# Reading a nanobody interface on PanD regulatory factor

The target is PanD regulatory factor, a bacterial protein that helps the enzyme aspartate decarboxylase mature. The binder is a 122-residue nanobody.

Target sequence: MDITIVQAKPVDAEDILLLQQMAYQSEALLYQDDSIPALQQTLESLRAQFTNTLLLKASLAEGRIVGSVRGHVVGNTCHVGRLIVHPNFQRRGIGSDLLNALERQFPDITRFELFTGHKSAGNLRLYRRHGYQEYRREPIHAGLTMIYLEKHQTRT

Starting binder: QVQLQESGGGSVQAGGSLTLSCAASGYIGSYGVIGWFRQAPGKENEGVAAIELSDFATTYADSVKGRFTISRDNAKDTVYLRMNSLKPEDTAIYYCASGKSDQLDPSKFDYWGQGTQVTVSS

Computed backbone of the complex, before any changes:
């Protein structure tokens, strides 16, 4: 099964939003919170986001989008977010490939930052394998603590 | 528990600029949405701008596009509304609020600041 990772375009926004809504169902269930921000994003907001955020898509040979990730730069930090893989395509390295591809897009960035919920064990393992280290925790509510992770890199 | 505090309001002549700040008594974090709303005398509360904290996605009301910019400074845990080319019809009490949706709908926001007055004279 061949997966192609390229920059997404605004025409991909509806498909990416549908994938986002599907991929975050397990997170909503895990934290007993179906009002999480990832499930509340509007299509208008996502389309506008392409002007100042890099989005990547992972596509099957027939063009179906099965993964996505975003990077938003502020100063010397790239904020990585919305790393999603279709539930039926998980545990095939797509998440790792998306994260690597995103980081390669920013060779001059000195710091990458992301976060995930404390119960999201798969995400935590993935990020730790990629050299991310926890630097902060934030209690959100009784069932959710946000874990913030960062990775430093040396510019070449 | 998050408590929101606006600052930076004041009086300015038409064509001028102001920057509003929204700060929390605790850490705002990367969870949720911060929105700016305004209420002019005798008018309904209307959405102005919103920023989704985790991915920096922004939404603007049509009446302020190109003039207002919402942004976040993660180091200071503060959300800003930079208002340029101000008009008398921008005169209102401005509120910051937190919620989970980037719709500019007051009913989607759970926690509200006390408001700051912006007055634009002709």
């Amino acid at each position: 099964m061949d997966i192609t990772i390229v920059q997404a375009k605004p025409v991909d926004a509806e498909d990416i939003l549908l994938l986002q809504q599907m991929a975050y169902q397990s997170e909503a269930l895990l934290y007993q919170d179906d009002s999480i921000p990832a499930l509340q994003q509007t299509l208008e907001s996502l389309r506008a986001q392409f002007t100042n955020t890099l989005l990547l898509k992972a596509s099957l040979a027939e063009g179906r989008i099965v993964g996505s990730v975003r990077g938003h730069v502020v100063g010397n930090t790239c904020h990585v977010g919305r790393l999603i893989v279709h539930p039926n395509f998980q545990r095939r390295g797509i998440g790792s490939d998306l994260l690597n591809a995103l980081e390669r897009q920013f060779p001059d960035i000195t710091r990458f930052e992301l976060f995930t919920g404390h119960k999201s064990a798969g995400n935590l393992r993935l990020y730790r394998r990629h050299g991310y280290q926890e630097y902060r925790r934030e209690p959100i509510h009784a069932g959710l603590t946000m874990i913030y992770l960062e990775k430093h890199q040396t510019r070449t | 528990q998050v408590q929101l505090q606006e600052s930076g309001g004041g009086s300015v002549q038409a064509g001028g600029s102001l920057t509003l700040s929204c700060a929390a008594s605790g850490y705002i974090g990367s969870y949720g949405v911060i929105g700016w709303f305004r209420q002019a005398p005798g008018k309904e509360n209307e959405g102005v701008a919103a920023i989704e904290l985790s991915d920096f996605a922004t939404t603007y009301a049509d009446s302020v596009k190109g003039r207002f910019t919402i942004s976040r400074d993660n180091a200071k845990d503060t959300v800003y509304l930079r208002m340029n080319s101000l008009k008398p019809e921008d005169t209102a009490i401005y509120y910051c609020a937190s919620g989970k949706s980037d719709q500019l709908d007051p009913s989607k926001f759970d926690y509200w600041g006390q408001g700051t007055q912006v007055t634009v004279s002709s």

The target's site combines a loop-and-helix stretch from Asp33 to Gln49, a basic patch at Arg70 and Arg82, and strands bearing His72, Val74, His79, Phe115 and residues from Arg136 to Tyr148. Numbering is sequential along each chain and follows no antibody scheme.

All structures and changes in binding here are predicted, not measured. Each variant applies its swaps to the reference, the best design so far. Swapped residues are always the binder's, and lie in its binding loops, CDR1 to CDR3.

## p.Gly32Ile + p.Lys100Arg

Gly32 in CDR1 grazes target Pro37. Lys100 in CDR3 forms a salt bridge with target Asp33 and hydrogen-bonds to Ser35. Would ordering this variant give me a better binder?

Prediction: Yes, a better binder, and it becomes the reference. Arg100 keeps lysine's partners, while Ile32 makes no steady contact. Nearby, binder Tyr31 gains target Ile36, so the benefit may be indirect, though neither swap can be credited alone.

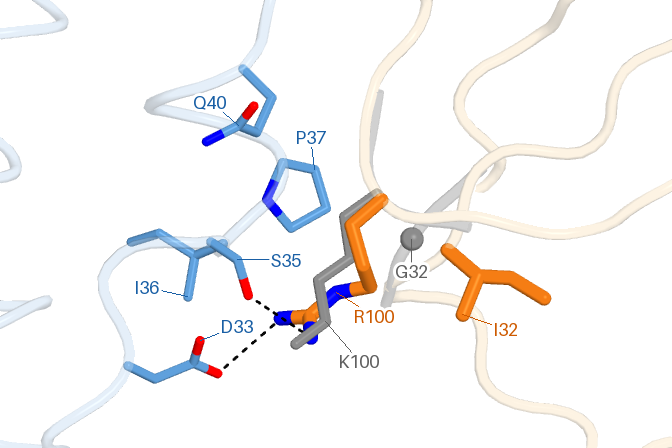
The p.Gly32Ile + p.Lys100Arg swaps near target Asp33, Ser35 and Pro37, with old side chains gray, new ones orange and target residues blue. Only one of the repeated predictions is pictured each time, with dashes for its possible hydrogen bonds; the text counts only contacts that most of the models share.

## p.Tyr27Phe + p.Gly29Glu + p.Thr58Ile + p.Ser101Ala

In CDR1, Tyr27 rests on target Ile140 and Gly29's backbone hydrogen-bonds to target Glu138. Thr58 in CDR2 brushes target Ser45 and Ala48, and Ser101 bonds to target Gln40's backbone. How do these swaps affect affinity?

Prediction: Affinity decreases. Phe27, Glu29 and Ile58 make little contact, Ala101 lacks the hydroxyl for bonding to Gln40, and binder Asp102 loses its bonds to target Thr42. Placing an acid near Glu138 may also hurt.

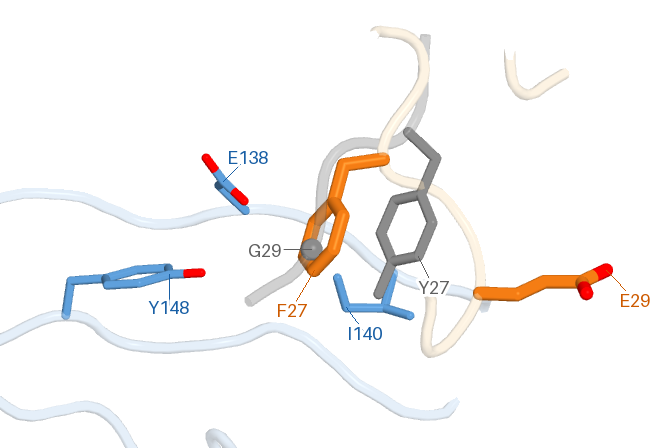
The p.Tyr27Phe and p.Gly29Glu swaps near target Glu138, Ile140 and Tyr148, with the old binder laid onto the new pose.

## p.Tyr31Arg + p.Asp102Ser

Tyr31 lies against target Ile36, Pro37, Leu144 and Met146. Asp102 hydrogen-bonds to target Thr42 and Ser45. Could you check whether this pair gives the target a stronger partner?

Prediction: No, a far weaker one, with no reliable pose. Arginine plausibly brings an unwelcome charge to a greasy patch, and serine may be too short to replace aspartate's bonds.

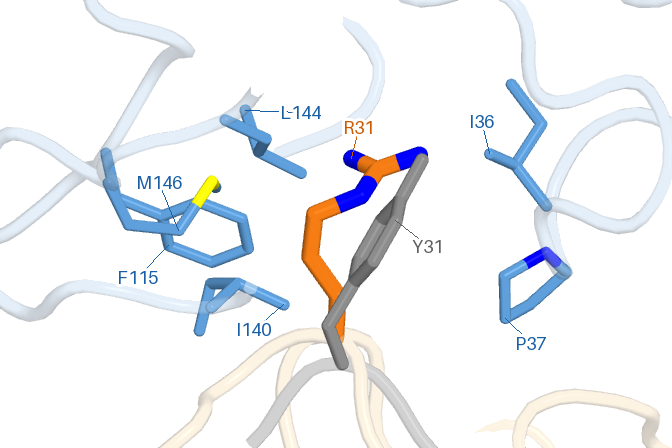
The p.Tyr31Arg swap near target Ile36, Pro37, Leu144 and Met146.

## p.Ile28Leu + p.Gly29Lys + p.Tyr31Met + p.Ser101Thr

Ile28 skims target Glu138, to which Gly29's backbone bonds. Tyr31 covers the hydrophobic patch, and Ser101 bonds to target Gln40. Could these swaps weaken the interaction?

Prediction: Unlikely; they should strengthen it, and this becomes the reference. Lys29 lies against Glu138, Met31 keeps tyrosine's partners, Thr101 keeps the Gln40 bond, and Leu28 stays peripheral. The gain may come from adding a side chain beside Glu138 while preserving the nonpolar cover.

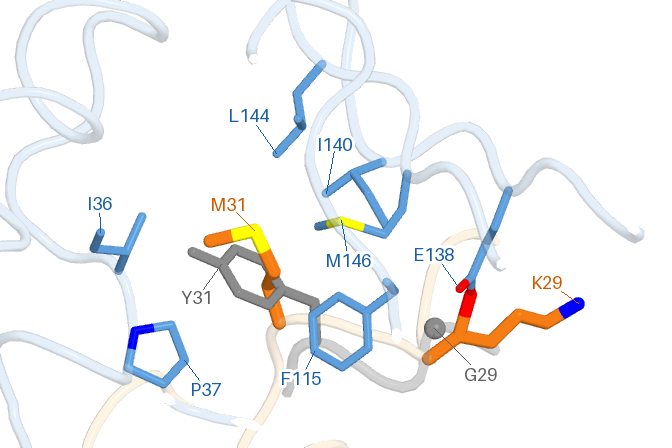
The p.Gly29Lys and p.Tyr31Met swaps near target Pro37, Glu138, Leu144 and Met146.

## p.Lys29Phe + p.Asp102Leu

Lys29 leans on target Glu138, while Asp102 nestles against target Gln41, Thr42 and Ser45, bonding to the last two. Would this variant bind any differently from the reference?

Prediction: Yes, far more weakly. Both new side chains make only glancing contact, and binder Thr101 loses its Gln40 bond. Leucine resembles aspartate in shape but cannot accept hydrogen bonds, which probably loosens CDR3.

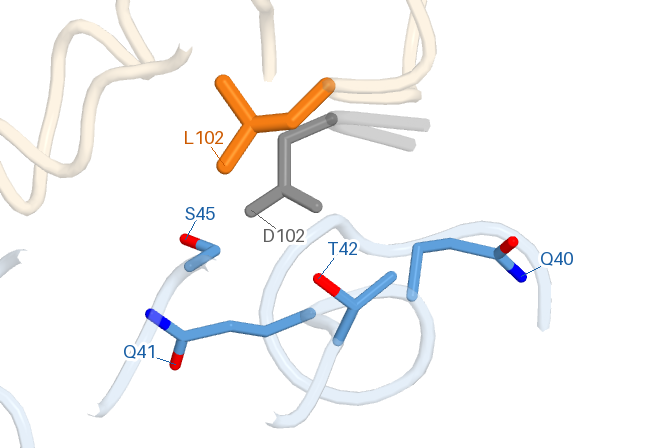
The p.Asp102Leu swap near target Gln40, Gln41, Thr42 and Ser45.

## p.Leu28Ile + p.Lys29Ser + p.Arg100Asn + p.Asp102Leu

Leu28 and Lys29 sit by target Glu138. Arg100 holds target Asp33 and Ser35, and Asp102 holds target Thr42 and Ser45. Would ordering this combination give me a better binder?

Prediction: No, a much worse binder, and the pose shifts. Ser29 still meets Glu138, but Asn100 loses the salt bridge and Leu102 the hydrogen bonds. Removing these polar anchors together is the likely cause.

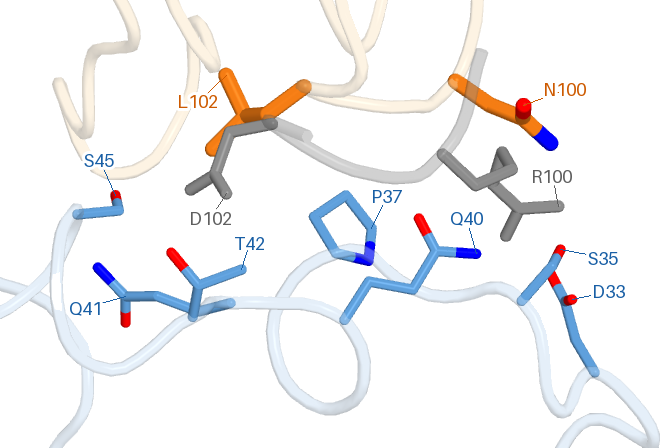
The p.Arg100Asn and p.Asp102Leu swaps near target Asp33, Ser35, Thr42 and Ser45.

## p.Ser30Asp + p.Ile32Pro

Ser30 touches target Met146 and hydrogen-bonds to Tyr148, while Ile32 just reaches target Pro37. What happens to affinity?

Prediction: Affinity falls sharply, and the model finds no dependable arrangement. Aspartate could be repelled by nearby target Glu138, and proline could distort the backbone of CDR1.

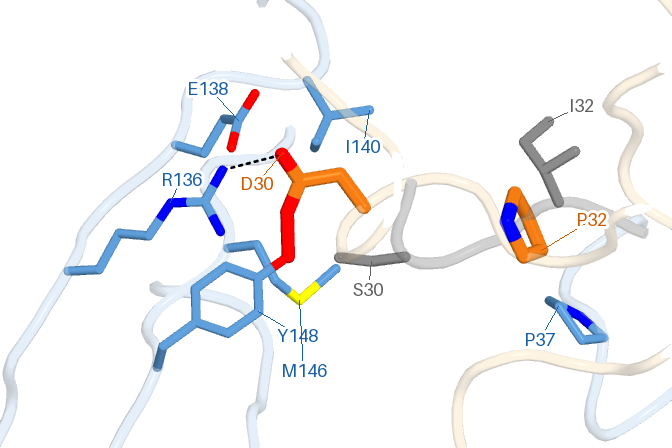
The p.Ser30Asp + p.Ile32Pro swaps near target Pro37, Glu138, Met146 and Tyr148.

## p.Lys29Phe + p.Arg100Thr

Lys29 contacts target Glu138, and Arg100 pairs with target Asp33. Does this variant offer the target a stronger partner?

Prediction: No, a much weaker one, whose placement is uncertain. Each swap removes a positive charge near a target acid, and threonine is probably too short to reach Asp33.

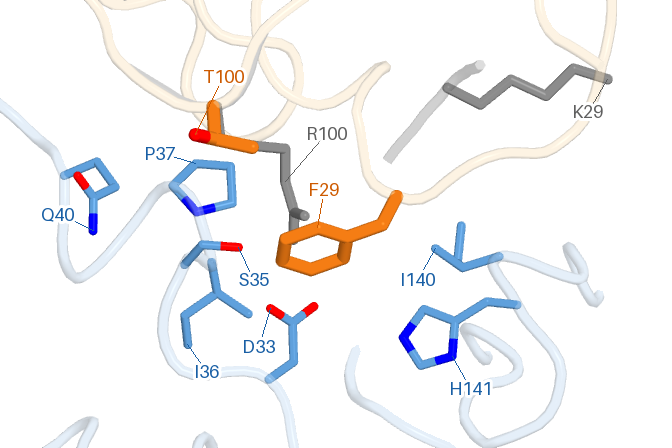
The p.Lys29Phe + p.Arg100Thr variant laid onto the earlier pose, near target Asp33, Ser35 and Ile140.

## p.Ser30Thr + p.Phe56Tyr + p.Arg100Met + p.Gln103Met

Ser30 bonds to target Tyr148, and Phe56 in CDR2 sits against target His72, Val74 and His79. Arg100 bridges to target Asp33, and Gln103 brushes target Thr42. Could these swaps weaken the interaction?

Prediction: Yes, they likely weaken it greatly, leaving no trustworthy pose. Methionine is long like arginine but cannot form a salt bridge. The added bulk at 30 and 56 may also matter.

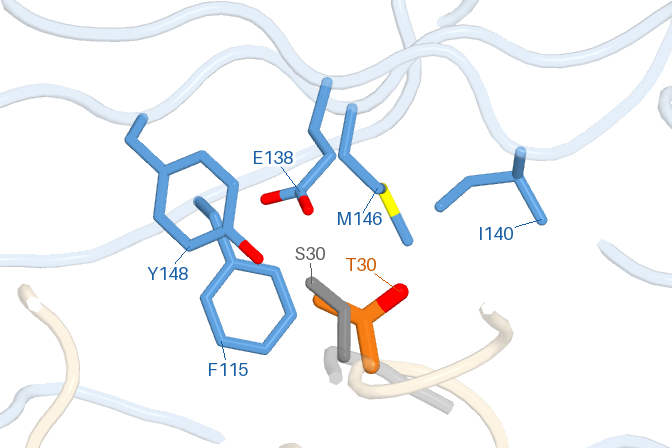
The p.Ser30Thr swap near target Glu138, Met146 and Tyr148.

## p.Lys29His + p.Met31Tyr

Lys29 rests on target Glu138, and Met31 on target Ile36, Pro37, Leu144 and Met146. Would this pair change how the binder binds?

Prediction: Yes, it binds more strongly and becomes the reference. Both rings keep the earlier partners and add target Ile140. Binder Ser30 gains a backbone bond to Glu138, and Arg100 one to target Ser35's backbone. The broader side chains seem to seat CDR1 more snugly.

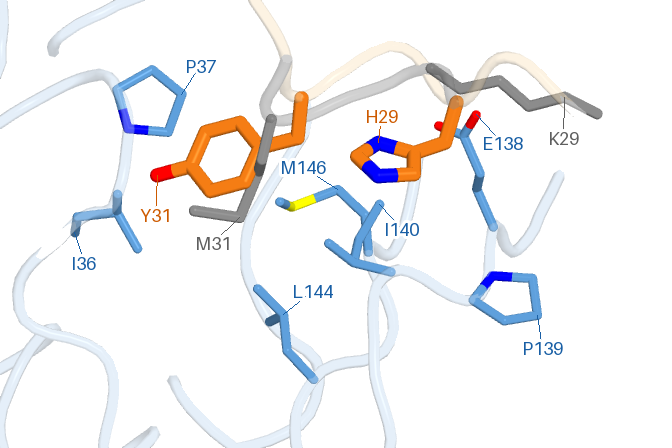
The p.Lys29His + p.Met31Tyr swaps near target Pro37, Glu138, Ile140 and Met146.

## p.Ser30Lys + p.Arg100Glu

Ser30 now hydrogen-bonds to target Glu138 and Tyr148, and Arg100 still pairs with target Asp33. Would ordering this variant give me a better binder?

Prediction: No, a far worse binder, with no convincing pose. Glu100 would face Asp33 with a like charge. Lysine might complement Glu138, but could be too long for serine's place.

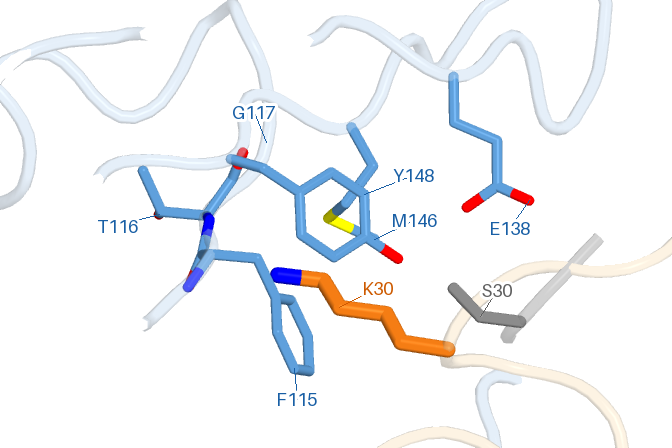
The p.Ser30Lys swap laid onto the earlier pose, near target Glu138, Met146 and Tyr148.

## p.Leu28Phe + p.Ser30Arg + p.Tyr31Ala + p.Arg100Pro

Leu28 skims target Glu138, Ser30 bonds to it, Tyr31 fills the hydrophobic patch, and Arg100 holds target Asp33 and Ser35. What is the effect on affinity?

Prediction: Affinity drops steeply, and the complex cannot be modelled with confidence. Alanine would leave the patch exposed, proline would remove the salt bridge, and arginine may crowd position 30. Their shares cannot be separated.

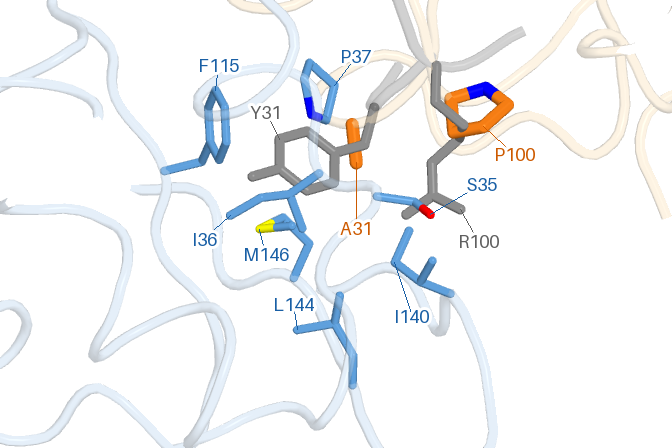
The p.Tyr31Ala and p.Arg100Pro swaps near target Ser35, Pro37, Ile140 and Met146.

## p.Glu52Lys + p.Phe56Leu

In CDR2, Glu52 touches target Pro37 and forms a salt bridge with Arg82. Phe56 covers target His72, Val74 and His79. Could you check whether this makes a stronger partner?

Prediction: No, a far weaker one, without a settled pose. Lys52 would probably repel Arg82, and leucine offers the histidines less flat surface than a ring does.

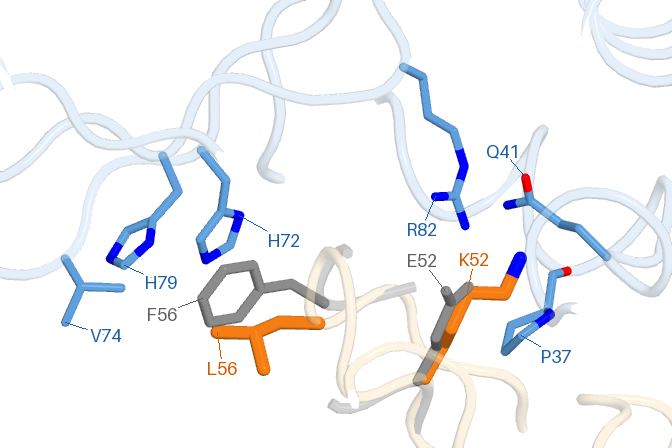
The p.Glu52Lys + p.Phe56Leu variant laid onto the earlier pose, near target His72, Val74, His79 and Arg82.

## p.Arg100Lys + p.Asp102Asn

Arg100 engages target Asp33 and the backbone of Ser35. Asp102 bonds to target Thr42, including its backbone, and to Ser45. Could these swaps weaken the interaction?

Prediction: Yes, they likely weaken it greatly. Lys100 keeps the salt bridge and Asn102 the side-chain bonds, but both lose their bonds to the target backbone. Arginine's extra donors and aspartate's second oxygen may therefore matter, although the penalty is large for such modest changes.

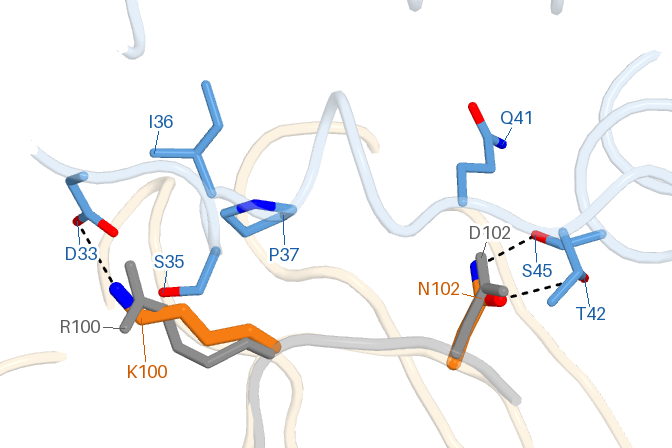
The p.Arg100Lys + p.Asp102Asn swaps near target Asp33, Ser35, Thr42 and Ser45.

## p.His29Leu + p.Arg100Thr + p.Asp102Leu + p.Gln103Leu

His29 lies against target Glu138 and Ile140. Arg100 and Asp102 tie CDR3 to target Asp33, Ser35, Thr42 and Ser45, with Gln103 at the fringe. Would this variant bind differently?

Prediction: Yes, much more weakly. All the new side chains merely graze the target, and binder Ser30 and Thr101 each lose a hydrogen bond. Greasier residues apparently cannot replace CDR3's polar network.

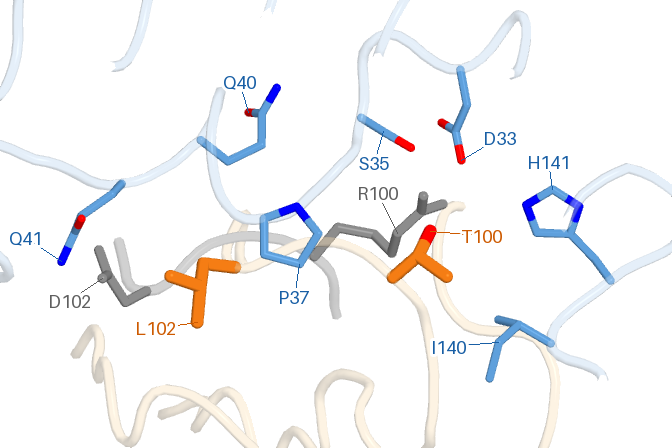
The p.Arg100Thr and p.Asp102Leu swaps near target Asp33, Ser35, Gln40 and Gln41.

## p.Leu28Ile + p.Tyr31Phe

Leu28 brushes target Glu138, and Tyr31 spans target Ile36, Pro37, Ile140, Leu144 and Met146. Would ordering this pair give me a better binder?

Prediction: No, a worse binder. Ile28 stays peripheral, Phe31 loses Ile140, and binder Ser30 loses its bonds to Glu138. Tyrosine's hydroxyl may help position the loop, though methionine was tolerated without one and Ile28 could share the blame.

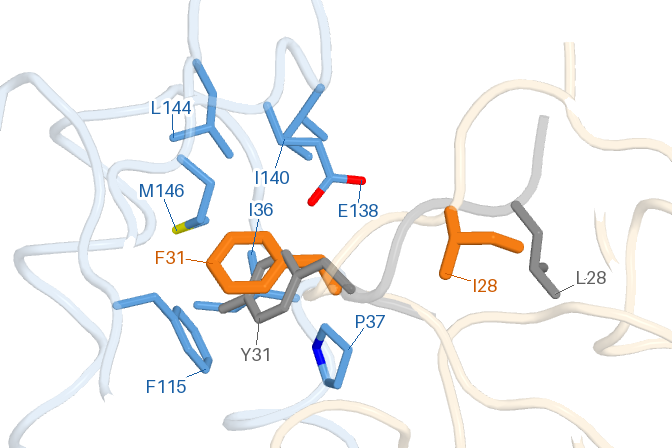
The p.Leu28Ile + p.Tyr31Phe swaps near target Pro37, Glu138, Ile140 and Met146.

## p.Ser54Arg + p.Phe56Met

Ser54 sits against target Phe115, and Phe56 against target His72, Val74 and His79. How does affinity respond?

Prediction: Affinity decreases greatly, and no credible pose emerges. Arginine may bring too much bulk and positive charge near target Arg82, while methionine gives up the aromatic face.

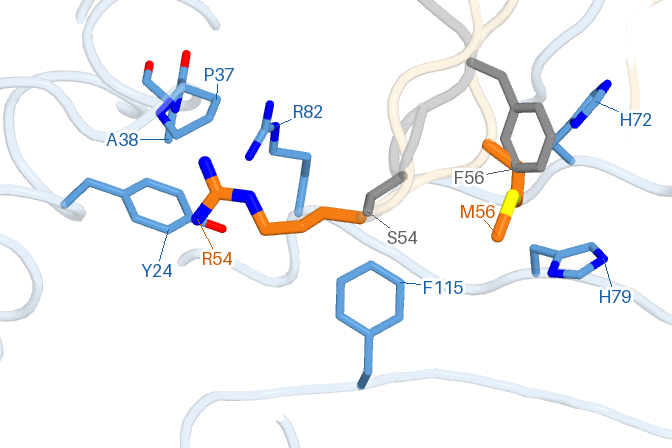
The p.Ser54Arg + p.Phe56Met swaps near target His72, His79, Arg82 and Phe115.

## p.Leu28Ile + p.His29Gly + p.Ile32Gly + p.Thr101Ser

Leu28 skims target Glu138, and His29 contacts both it and Ile140. Ile32 grazes target Pro37, and Thr101 bonds to target Gln40. Would the target get a stronger partner?

Prediction: No, a far weaker one. Gly29 gives up histidine's contacts, and Ser101 touches Gln40 without bonding. Binder Ser30 loses Glu138, and Tyr31 loses target Ile36. The glycines may leave CDR1 too flexible.

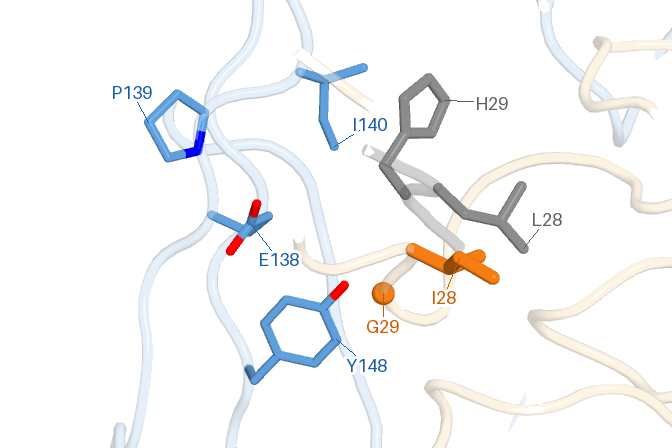
The p.Leu28Ile and p.His29Gly swaps near target Glu138, Ile140 and Tyr148.

## What this target wants from a binder

The best design carries p.Ile28Leu + p.Gly29His + p.Gly32Ile + p.Lys100Arg + p.Ser101Thr. It is predicted to bind far better than the start, with moderate confidence in the modelled interface.

Final binder: QVQLQESGGGSVQAGGSLTLSCAASGYLHSYIVIGWFRQAPGKENEGVAAIELSDFATTYADSVKGRFTISRDNAKDTVYLRMNSLKPEDTAIYYCASGRTDQLDPSKFDYWGQGTQVTVSS

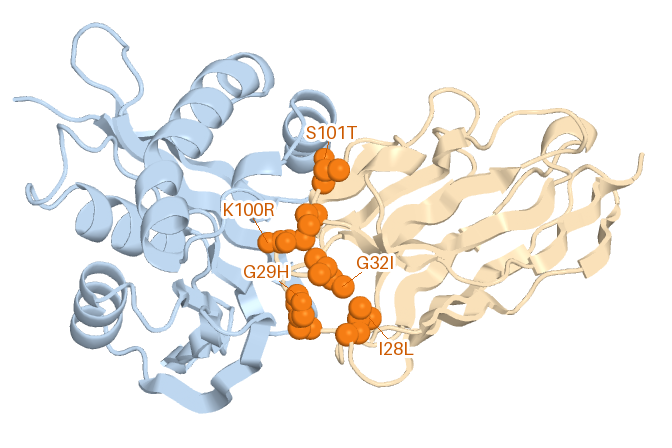
The final complex, with the target pale blue, the binder pale orange and side chains that differ from the start as orange spheres.

Because swaps always come in groups, preferences at single positions are inferences. In CDR1, the predictions favor histidine at 29 against target Glu138 and Ile140, a small serine at 30 bonding to Glu138 and Tyr148, and a large, uncharged residue at 31, preferably tyrosine, over the hydrophobic patch.

In CDR2, they favor keeping Glu52 facing target Arg82, a small Ser54 beside target Phe115, and Phe56 on target His72, Val74 and His79. Binder Asp55, never varied, bridges to target Arg70 and Arg82.

In CDR3, they favor arginine at 100 for target Asp33 and Ser35, threonine at 101 for target Gln40, and aspartate at 102 for target Thr42 and Ser45. They argue against reversing paired charges, adding bulk or charge at 30 and 54, putting glycines back into CDR1, and trading CDR3's polar anchors for hydrophobic side chains.